The target is a C1 family peptidase from Pseudomonas, or possibly one domain of it. The binder, an antibody Fv, was modelled against a site made up of a helix and nearby loops and strands. All structures and binding changes described here were computed, and none was measured.

Target sequence: MGLPEDHHFPYQQSEPGLPLPVLPTGVPLHGPDLALAALDLNKIKQWLGLGRPVGVLVSTTQSFMRPIDGVVAFETNVFPGRHAVVIVGYGHDQSGTEHYLICNSWGVAWGVNGHAWVPNSYLTAHASCIYGADK

Starting Fv: VH: EVKLVESGGGLVQPGGSLSLSCAASGFTFSLYDMTWVRQPPGKALEWLALIELLILGETTEYSASVKGRFTISRDNSQSILYLQMNALRAEDSATYYCTRADDLYKKFDYWGQGTTLTVSS VL: DIQMTQSPASLSVSVGETVTITCRATKNVYMFVAWYQQKQGRSPQLLVYAADLLADGVPSRFSGSGSGTQFSLRINSLQSEDFGNYYCQHGYTNPLTFGGGTKLEIK

The two are predicted to dock like this:
């Protein structure tokens, strides 16, 4: 598994009562030039295994704006702009498709208590990671 | 309880300057976009400026009516939003509202009570 | 810039009636529309966002609908506290803009 805790979240639910994580200030941020790296799902799982949430910038889709039962369906067409979310866990659905649990800064009304599952295809198509300020 | 309190309004001559501030409490200020919206007496709401949340670099945006004259800024350590207003005109006379926005929907979910600016000779 | 054209500019109606206020965008704003109520002498309050999602604490007699360029706010069984001004706003791209407002008055 590789996670430090048993974080196989049920596909159709977020963790009830999870506080929204706050990204650390000053760590990996050095002024306006954030160090963005190509998305690397294995690195994301490694960071989660160390108990560290992972900041990502995502483009949003129609399905992202309105997750169904806390799950974002993959879509190719994105809205303008990029938005910061935090990956706090991952798991697999019944077919074995990997999903990542994200939480947002928009409040608890989005998704389920401010959380939604995104499939790995969403991240590979629409996300980039914020790992740290250094290259 | 989310609370926004504007201050700094007053009477100013045309061409003058004034700085507004908005004290925020009851939420993690750095996680939200913040905006200024104004309303002239008896008229509609007008969005003026937005400053994005910290992680997105606090990028600023302005309406055409104020771009180049007004500057939005924020102090996340004190949870204060600012609006520096220069080259004021009679058309800038209004009640100025501080409001919180989410970055995704750009909805304005909490509003201050407003502070009034009057620009007259 | 995307302009929001709101109609009607005013309505005179009785308590218990159903009203619909409309808002038209000059370009596609998808679902990115919010509605606000402003009572005399008070700050605006959010009613609806994302075209049809009700804000917390807003009575279920309020509902929003629409997508693209056409949007509506509906108030069923109007109550005396519902009189005031109503504004739409798009949140799709900068600049953000409000509609011109609708004044809802007691008949």
């Amino acid at each position: 598994m590789g996670l430090p805790e048993d974080h196989h979240f049920p596909y159709q639910q977020s963790e009830p009562g999870l506080p929204l994580p706050v990204l650390p200030t000053g760590v990996p941020l050095h002024g306006p030039d954030l160090a963005l790296a190509a998305l690397d799902l294995n690195k994301i799982k490694q960071w989660l295994g160390l108990g560290r949430p992972v900041g990502v910038l995502v483009s949003t889709t129609q399905s992202f704006m309105r997750p169904i039962d806390g799950v974002v369906a993959f879509e190719t067409n994105v809205f303008p702009g990029r938005h910061a979310v935090v990956i706090v866990g991952y798991g697999h659905d019944q077919s074995g498709t990997e999903h990542y649990l994200i939480c947002n800064s928009w409040g608890v009304a989005w998704g389920v208590n401010g959380h939604a599952w995104v499939p790995n295809s969403y991240l590979t198509a629409h996300a980039s990671c914020i790992y740290g300020a250094d290259k | 309880e989310v609370k926004l309190v504007e201050s700094g309004g007053g009477l100013v001559q045309p061409g003058g300057s004034l700085s507004l501030s908005c004290a925020a409490s009851g939420f993690t200020f750095s996680l939200y976009d913040m905006t200024w919206v104004r309303q002239p007496p008896g008229k509609a709401l007008e969005w003026l400026a937005l400053i994005e949340l910290l992680i997105l670099g606090e990028t600023t945006e302005y309406s055409a009516s104020v771009k180049g004259r007004f500057t939005i800024s924020r102090d996340n350590s004190q949870s204060i939003l600012y609006l520096q207003m220069n080259a004021l005109r009679a058309e800038d006379s209004a009640t100025y509202y501080c409001t919180r926005a989410d970055d995704l929907y750009k909805k304005f979910d909490y509003w201050g009570q407003g502070t009034t600016l009057t620009v007259s000779s | 810039d995307i302009q929001m054209t709101q109609s009607p500019a005013s309505l005179s109606v009785s308590v218990g009636e159903t009203v619909t206020i409309t808002c038209r965008a000059t370009k596609n704003v998808y679902m990115f529309v919010a509605w606000y109520q402003q009572k005399q002498g008070r700050s605006p309050q959010l009613l609806v966002y994302a075209a049809d999602l009700l804000a917390d604490g807003v009575p279920s007699r309020f509902s929003g609908s629409g997508s693209g360029t056409q949007f509506s706010l509906r108030i069923n069984s109007l109550q005396s506290e519902d009189f005031g001004n109503y504004y739409c706003q798009h949140g799709y791209t900068n600049p953000l803009t409000f509609g011109g407002g609708t004044k809802l008055e007691i008949k």

Numbering runs sequentially along each chain, and residues without a heavy-chain or light-chain label belong to the target. Initially, heavy-chain CDR-H3 touched Thr60, Met65, His83 and Trp106, while the light chain covered Met65, Arg66, Phe79 and Pro80. Each mutant was built on and compared with the baseline, the best design up to that point.

## Mutant 1

Heavy-chain p.Leu104Thr + p.Tyr105Ile improved predicted binding and became the baseline. The leucine had packed against Thr60, Met65, His83 and Trp106. In a shifted pose, threonine kept His83 and hydrogen-bonded to the Arg82 backbone, while isoleucine added Trp106 to the tyrosine's Met65 contact. Heavy-chain Asp102 and Asp103 gained hydrogen bonds to Trp106 and the Ala84 backbone, respectively, so smaller side chains may have let CDR-H3 settle better.

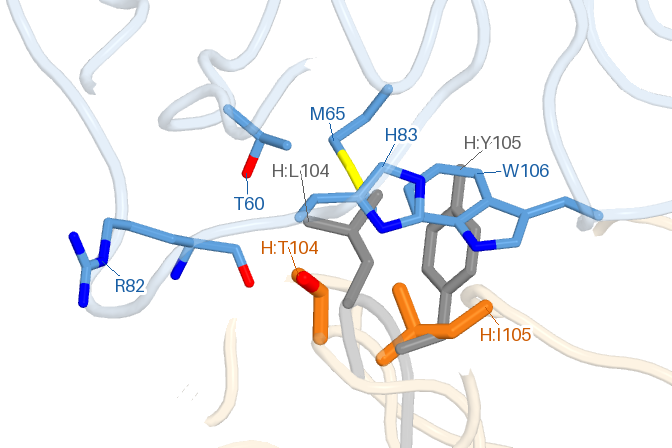
Heavy-chain p.Leu104Thr + p.Tyr105Ile near Met65, Arg82, His83 and Trp106, with old side chains in gray laid onto the new pose, new ones in orange and target residues in blue. Here and below, any dashes link polar atoms that lie close in one sampled model; a bond that most other predictions lack is treated as absent in the text.

## Mutant 2

Heavy-chain p.Ser30Arg + p.Thr104Gly outperformed the baseline in silico and replaced it. In CDR-H1, the long arginine reached the Gly31 backbone with a hydrogen bond, where serine had made no lasting contact. Glycine gave up the threonine's bond and only grazed Arg82 and His83, but heavy-chain Asp102 gained a bond to Ser105. Either added reach or a more flexible CDR-H3 could have been responsible.

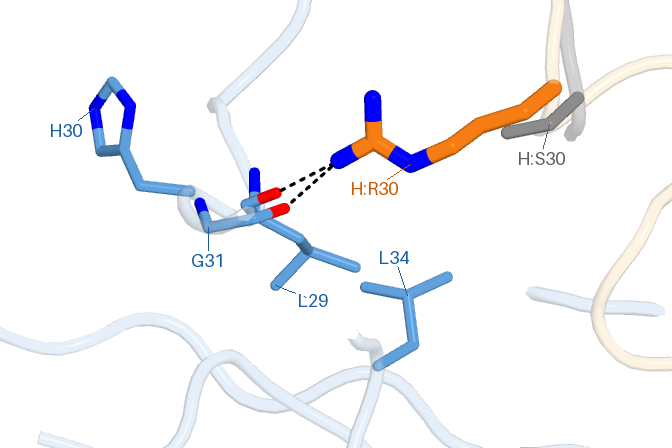
Heavy-chain p.Ser30Arg beside Leu29, His30, Gly31 and Leu34.

## Mutant 3

Heavy-chain p.Lys106Arg + p.Phe108Met with light-chain p.Asn94Pro was predicted to be harmless but no improvement, and the baseline stayed. None of these positions held a steady contact with the target before or after.

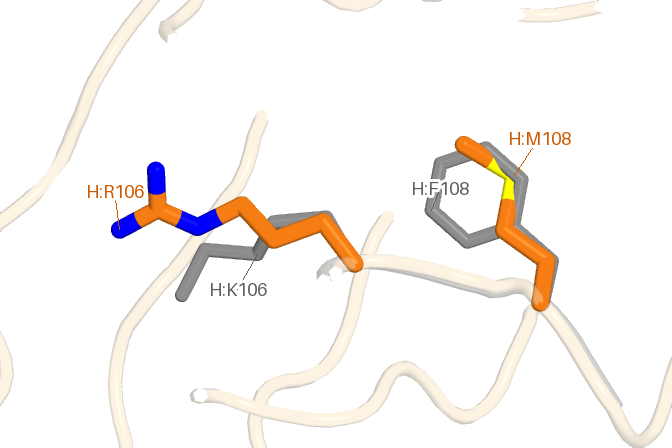
Heavy-chain p.Lys106Arg + p.Phe108Met, with no target residue near enough to draw.

## Mutant 4

Heavy-chain p.Leu53Ser + p.Phe108Met with light-chain p.Asn94Pro was expected to be a stronger binder and became the baseline. The CDR-H2 leucine had only brushed Ala84, and none of the new residues engaged the target. Comparison with mutant 3 pointed to the serine, or to keeping heavy-chain Lys106, but the contacts did not explain the gain.

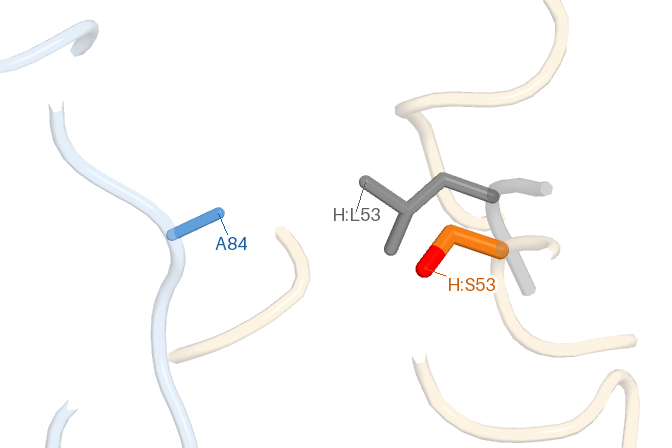
Heavy-chain p.Leu53Ser near Ala84.

## Mutant 5

Heavy-chain p.Leu56Glu + p.Ile105Arg sharply reduced predicted binding. Glutamate kept the leucine's contacts with Leu57 and Arg82 and added a backbone hydrogen bond to the latter. The new arginine held Trp106 but lost Met65, and heavy-chain Asp103 lost its bond to Ala84. Placing charges against nonpolar surfaces probably cost more than the new bonding repaid.

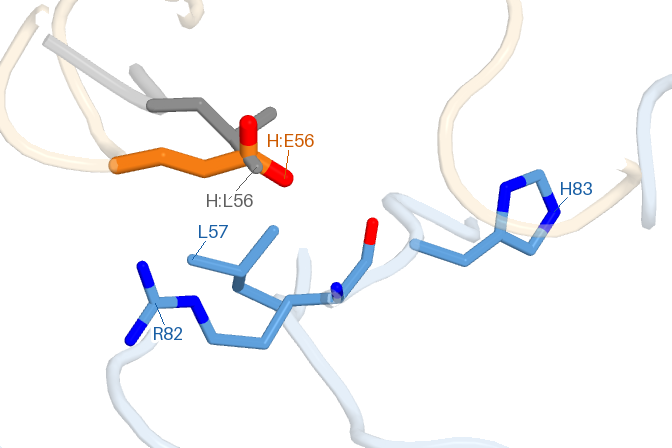
Heavy-chain p.Leu56Glu beside Leu57, Arg82 and His83.

## Mutant 6

Heavy-chain p.Ile55Pro + p.Ile105Pro with light-chain p.Tyr30Asp underperformed badly in silico. The first proline kept Leu34 and Tyr131 but lost Leu36, and the second kept Trp106 but lost Met65. Aspartate still touched Phe79, though with a charge in place of an aromatic ring. All three changes plausibly thinned the hydrophobic packing, and the prolines may also have strained their loops.

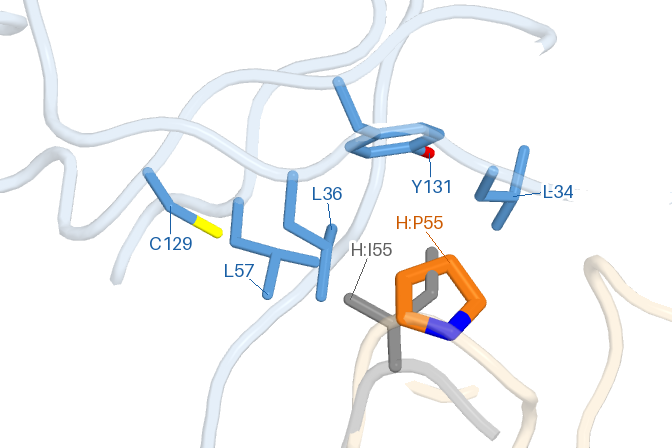
Heavy-chain p.Ile55Pro facing Leu34, Leu36 and Tyr131.

## Mutant 7

With heavy-chain p.Arg30His + p.Asp102Phe, predicted binding was essentially unchanged, and the baseline was retained. The arginine, by then resting on Leu34, gave way to a histidine bonded to the Gly31 backbone. Phenylalanine replaced the aspartate's hydrogen bonds to Ser105 and Trp106 with packing. New backbone bonds from CDR-H3 to His83 and Trp106 may have offset those losses and that of the contact between heavy-chain Ile105 and Met65.

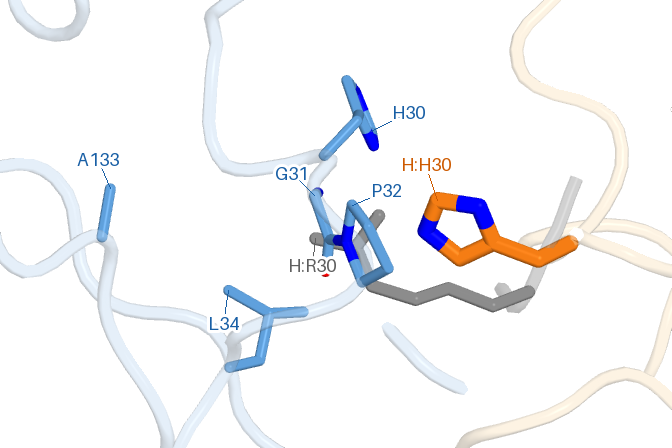
Heavy-chain p.Arg30His beside Gly31, Pro32 and Leu34.

## Mutant 8

Heavy-chain p.Leu31Asp + p.Ile105Leu was predicted to be harmful. Aspartate abandoned the packing on Leu34 and scarcely reached Leu29, whereas the new leucine preserved both Met65 and Trp106. That made the loss of a nonpolar partner for Leu34 the likelier cause, although light-chain Asp56 also let go of Gly107 and Val108.

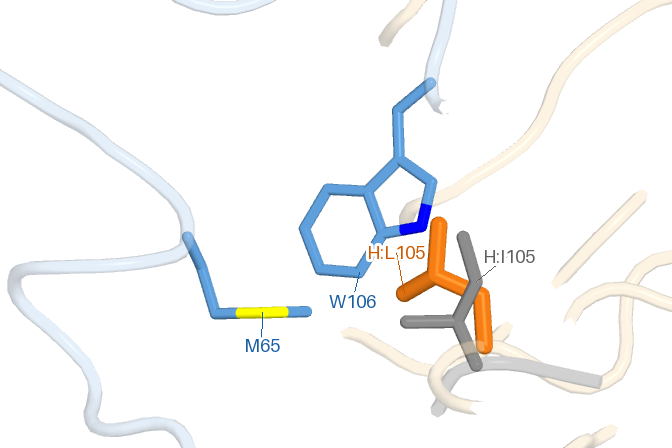
Heavy-chain p.Ile105Leu against Met65 and Trp106.

## Mutant 9

Heavy-chain p.Ile55Tyr with light-chain p.Leu53Asp was expected to be a much weaker binder. Of the isoleucine's partners, Leu34, Leu36 and Tyr131, tyrosine kept only the first, suggesting a poor fit for its ring. In CDR-L2, aspartate lost the leucine's packing on Ala109 and Trp110 and merely grazed Arg66. Two hydrophobic patches thus lost cover together.

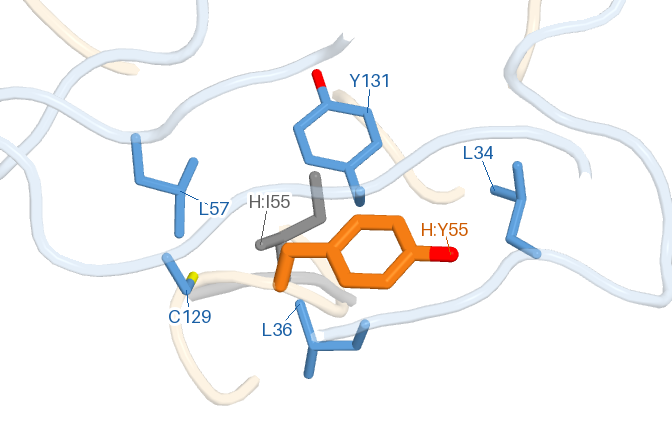
Heavy-chain p.Ile55Tyr facing Leu34, Leu36 and Tyr131.

## Mutant 10

Predicted binding fell steeply with light-chain p.Tyr49Lys + p.Asp56Met. Lysine reproduced the framework tyrosine's packing on Trp106 and its bond to that residue's backbone, though without an aromatic face. Methionine lost the aspartate's contacts with Gly107 and Val108, including a hydrogen bond to the Val108 backbone. That loop seemed to need a short polar partner.

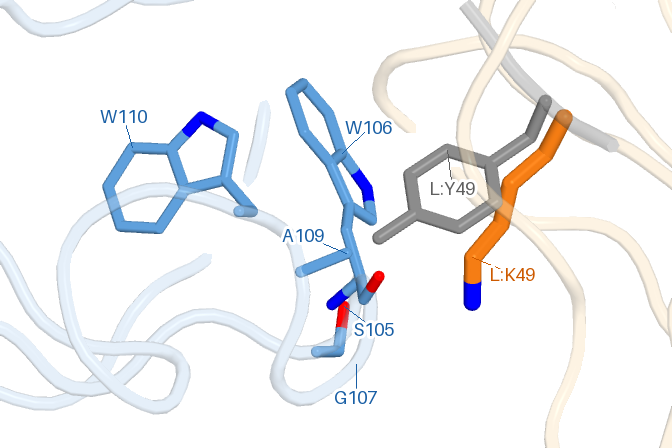
Light-chain p.Tyr49Lys beside Trp106, Gly107 and Trp110.

## Mutant 11

Light-chain p.Phe32Trp + p.Leu53Phe was predicted to be very harmful. Tryptophan kept Phe79 but lost Met65. The new phenylalanine retained Ala109 and Trp110 and added Arg66, yet light-chain Met31 lost Arg66 and light-chain Asp56 lost its bond to Val108. The larger rings may have displaced their neighbors.

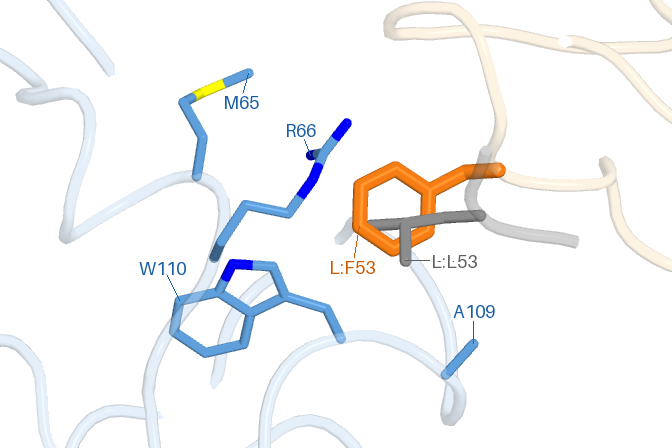
Light-chain p.Leu53Phe among Arg66, Ala109 and Trp110.

## Mutant 12

Heavy-chain p.Arg30Ser + p.Ile105Tyr, which restored two starting residues, underperformed in silico. Serine lost the arginine's contact with Leu34. Tyrosine kept Met65 and Trp106 and even bonded to the Met65 backbone, but the pose shifted and heavy-chain Asp102 lost its bonds to Ser105 and Trp106. The ring's local gain may have come at the wider interface's expense.

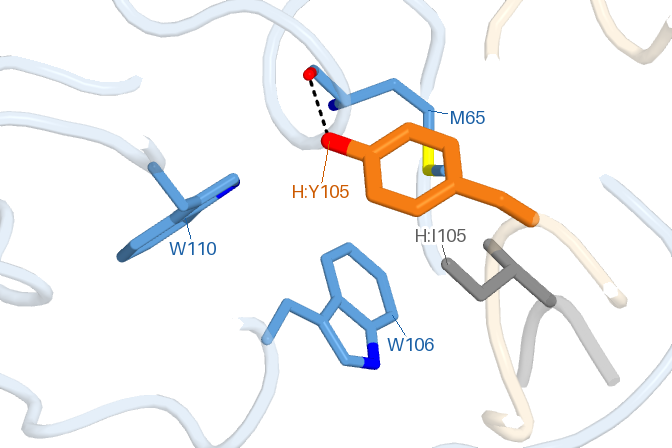
Heavy-chain p.Ile105Tyr near Met65, Trp106 and Trp110.

## Mutant 13

Heavy-chain p.Ile105Met with light-chain p.Asp56Gln reduced predicted binding. Methionine held Trp106 but not Met65. Glutamine, although polar, lost the aspartate's hold on Gly107 and Val108, as methionine had in mutant 10. Length or charge therefore appeared to matter there, beyond polarity alone.

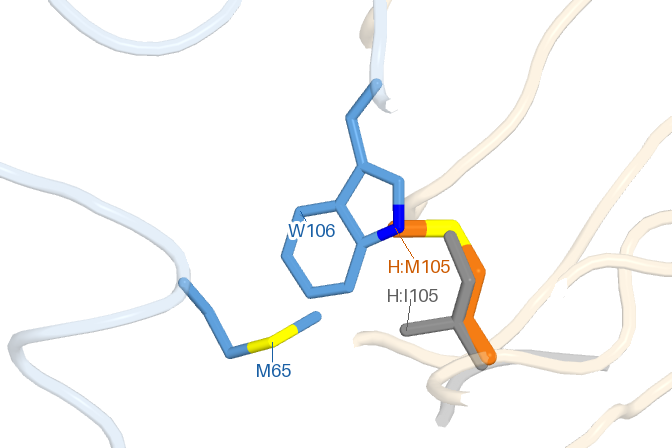
Heavy-chain p.Ile105Met near Met65 and Trp106.

## Mutant 14

Light-chain p.Met31Ile + p.Tyr92Leu was expected to be a weaker binder. The flexible CDR-L1 methionine had spanned Met65, Arg66 and Phe79, whereas the shorter, branched isoleucine reached only Met65. Leucine still touched Pro80 in CDR-L3, though aromatic rings often pack especially well on proline.

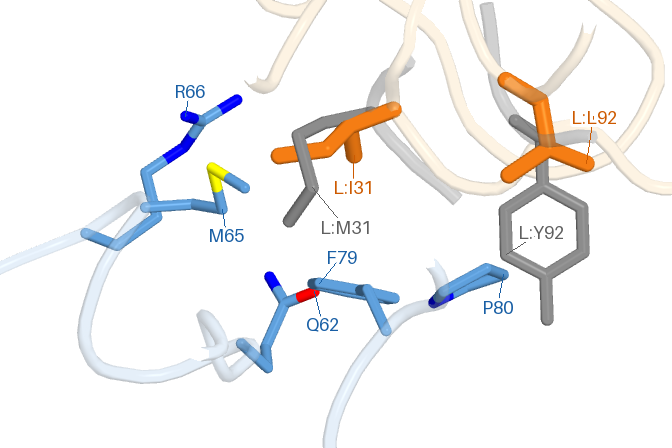
Light-chain p.Met31Ile + p.Tyr92Leu near Met65, Arg66, Phe79 and Pro80.

## Mutant 15

Heavy-chain p.Asp103Tyr + p.Gly104Asn with light-chain p.Leu53Trp greatly reduced predicted binding. Tyrosine forfeited the aspartate's bonds to His83 and Ala84 and only skimmed Gly81. Asparagine, unlike glycine, packed on Arg82 and His83 and bonded to the Arg82 backbone. Tryptophan kept Trp110 but lost Ala109. The pose moved and light-chain Asp56 detached, suggesting that the added bulk disrupted anchors on both chains.

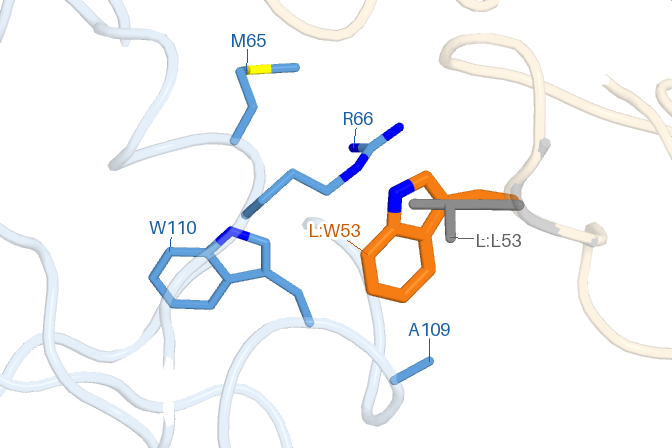
Light-chain p.Leu53Trp near Arg66, Ala109 and Trp110, with the old binder laid onto the new pose.

## The resulting design

Mutant 4 was the best overall, with a confidently modelled interface and predicted binding far above the starting design's. It carried heavy-chain p.Ser30Arg + p.Leu53Ser + p.Leu104Gly + p.Tyr105Ile + p.Phe108Met and light-chain p.Asn94Pro.

Final Fv: VH: EVKLVESGGGLVQPGGSLSLSCAASGFTFRLYDMTWVRQPPGKALEWLALIESLILGETTEYSASVKGRFTISRDNSQSILYLQMNALRAEDSATYYCTRADDGIKKMDYWGQGTTLTVSS VL: DIQMTQSPASLSVSVGETVTITCRATKNVYMFVAWYQQKQGRSPQLLVYAADLLADGVPSRFSGSGSGTQFSLRINSLQSEDFGNYYCQHGYTPPLTFGGGTKLEIK

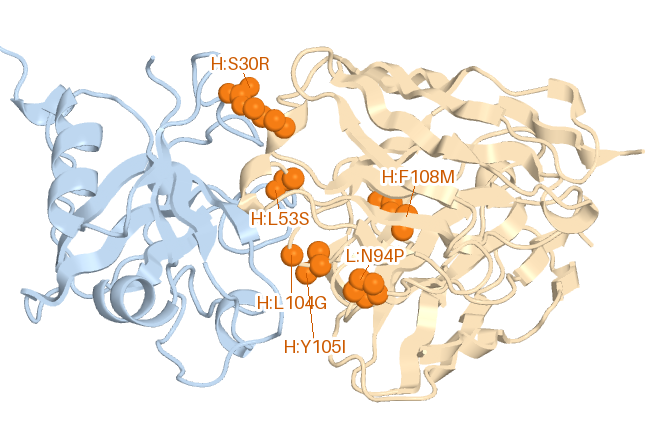
The whole final complex, with the target in pale blue, the binder in pale orange and side chains that differ from the start as orange spheres.

Because changes always came in groups, preferences at single positions remained inferences. The predictions favored medium-sized aliphatic side chains on the target's hydrophobic patches: heavy-chain Ile105 across Met65 and Trp106, heavy-chain Leu31 and Ile55 around Leu34, heavy-chain Leu56 on Leu57, and light-chain Leu53 on Ala109 and Trp110. Around Met65, Phe79 and Pro80, they favored flexible light-chain Met31 with aromatic light-chain Tyr30, Phe32 and Tyr92.

The favored polar anchors were short and acidic: heavy-chain Asp103 at His83 and Ala84, and light-chain Asp56 at the Val108 backbone. The salt bridge from light-chain Asp52 to Arg66 was retained but never tested. Heavy-chain position 104 did best as a small residue, while heavy-chain positions 30 and 102 tolerated a joint substitution. The predictions disfavored charges or prolines on the hydrophobic patches, larger rings in place of well-fitted side chains, and changes that gained one local contact while loosening these anchors.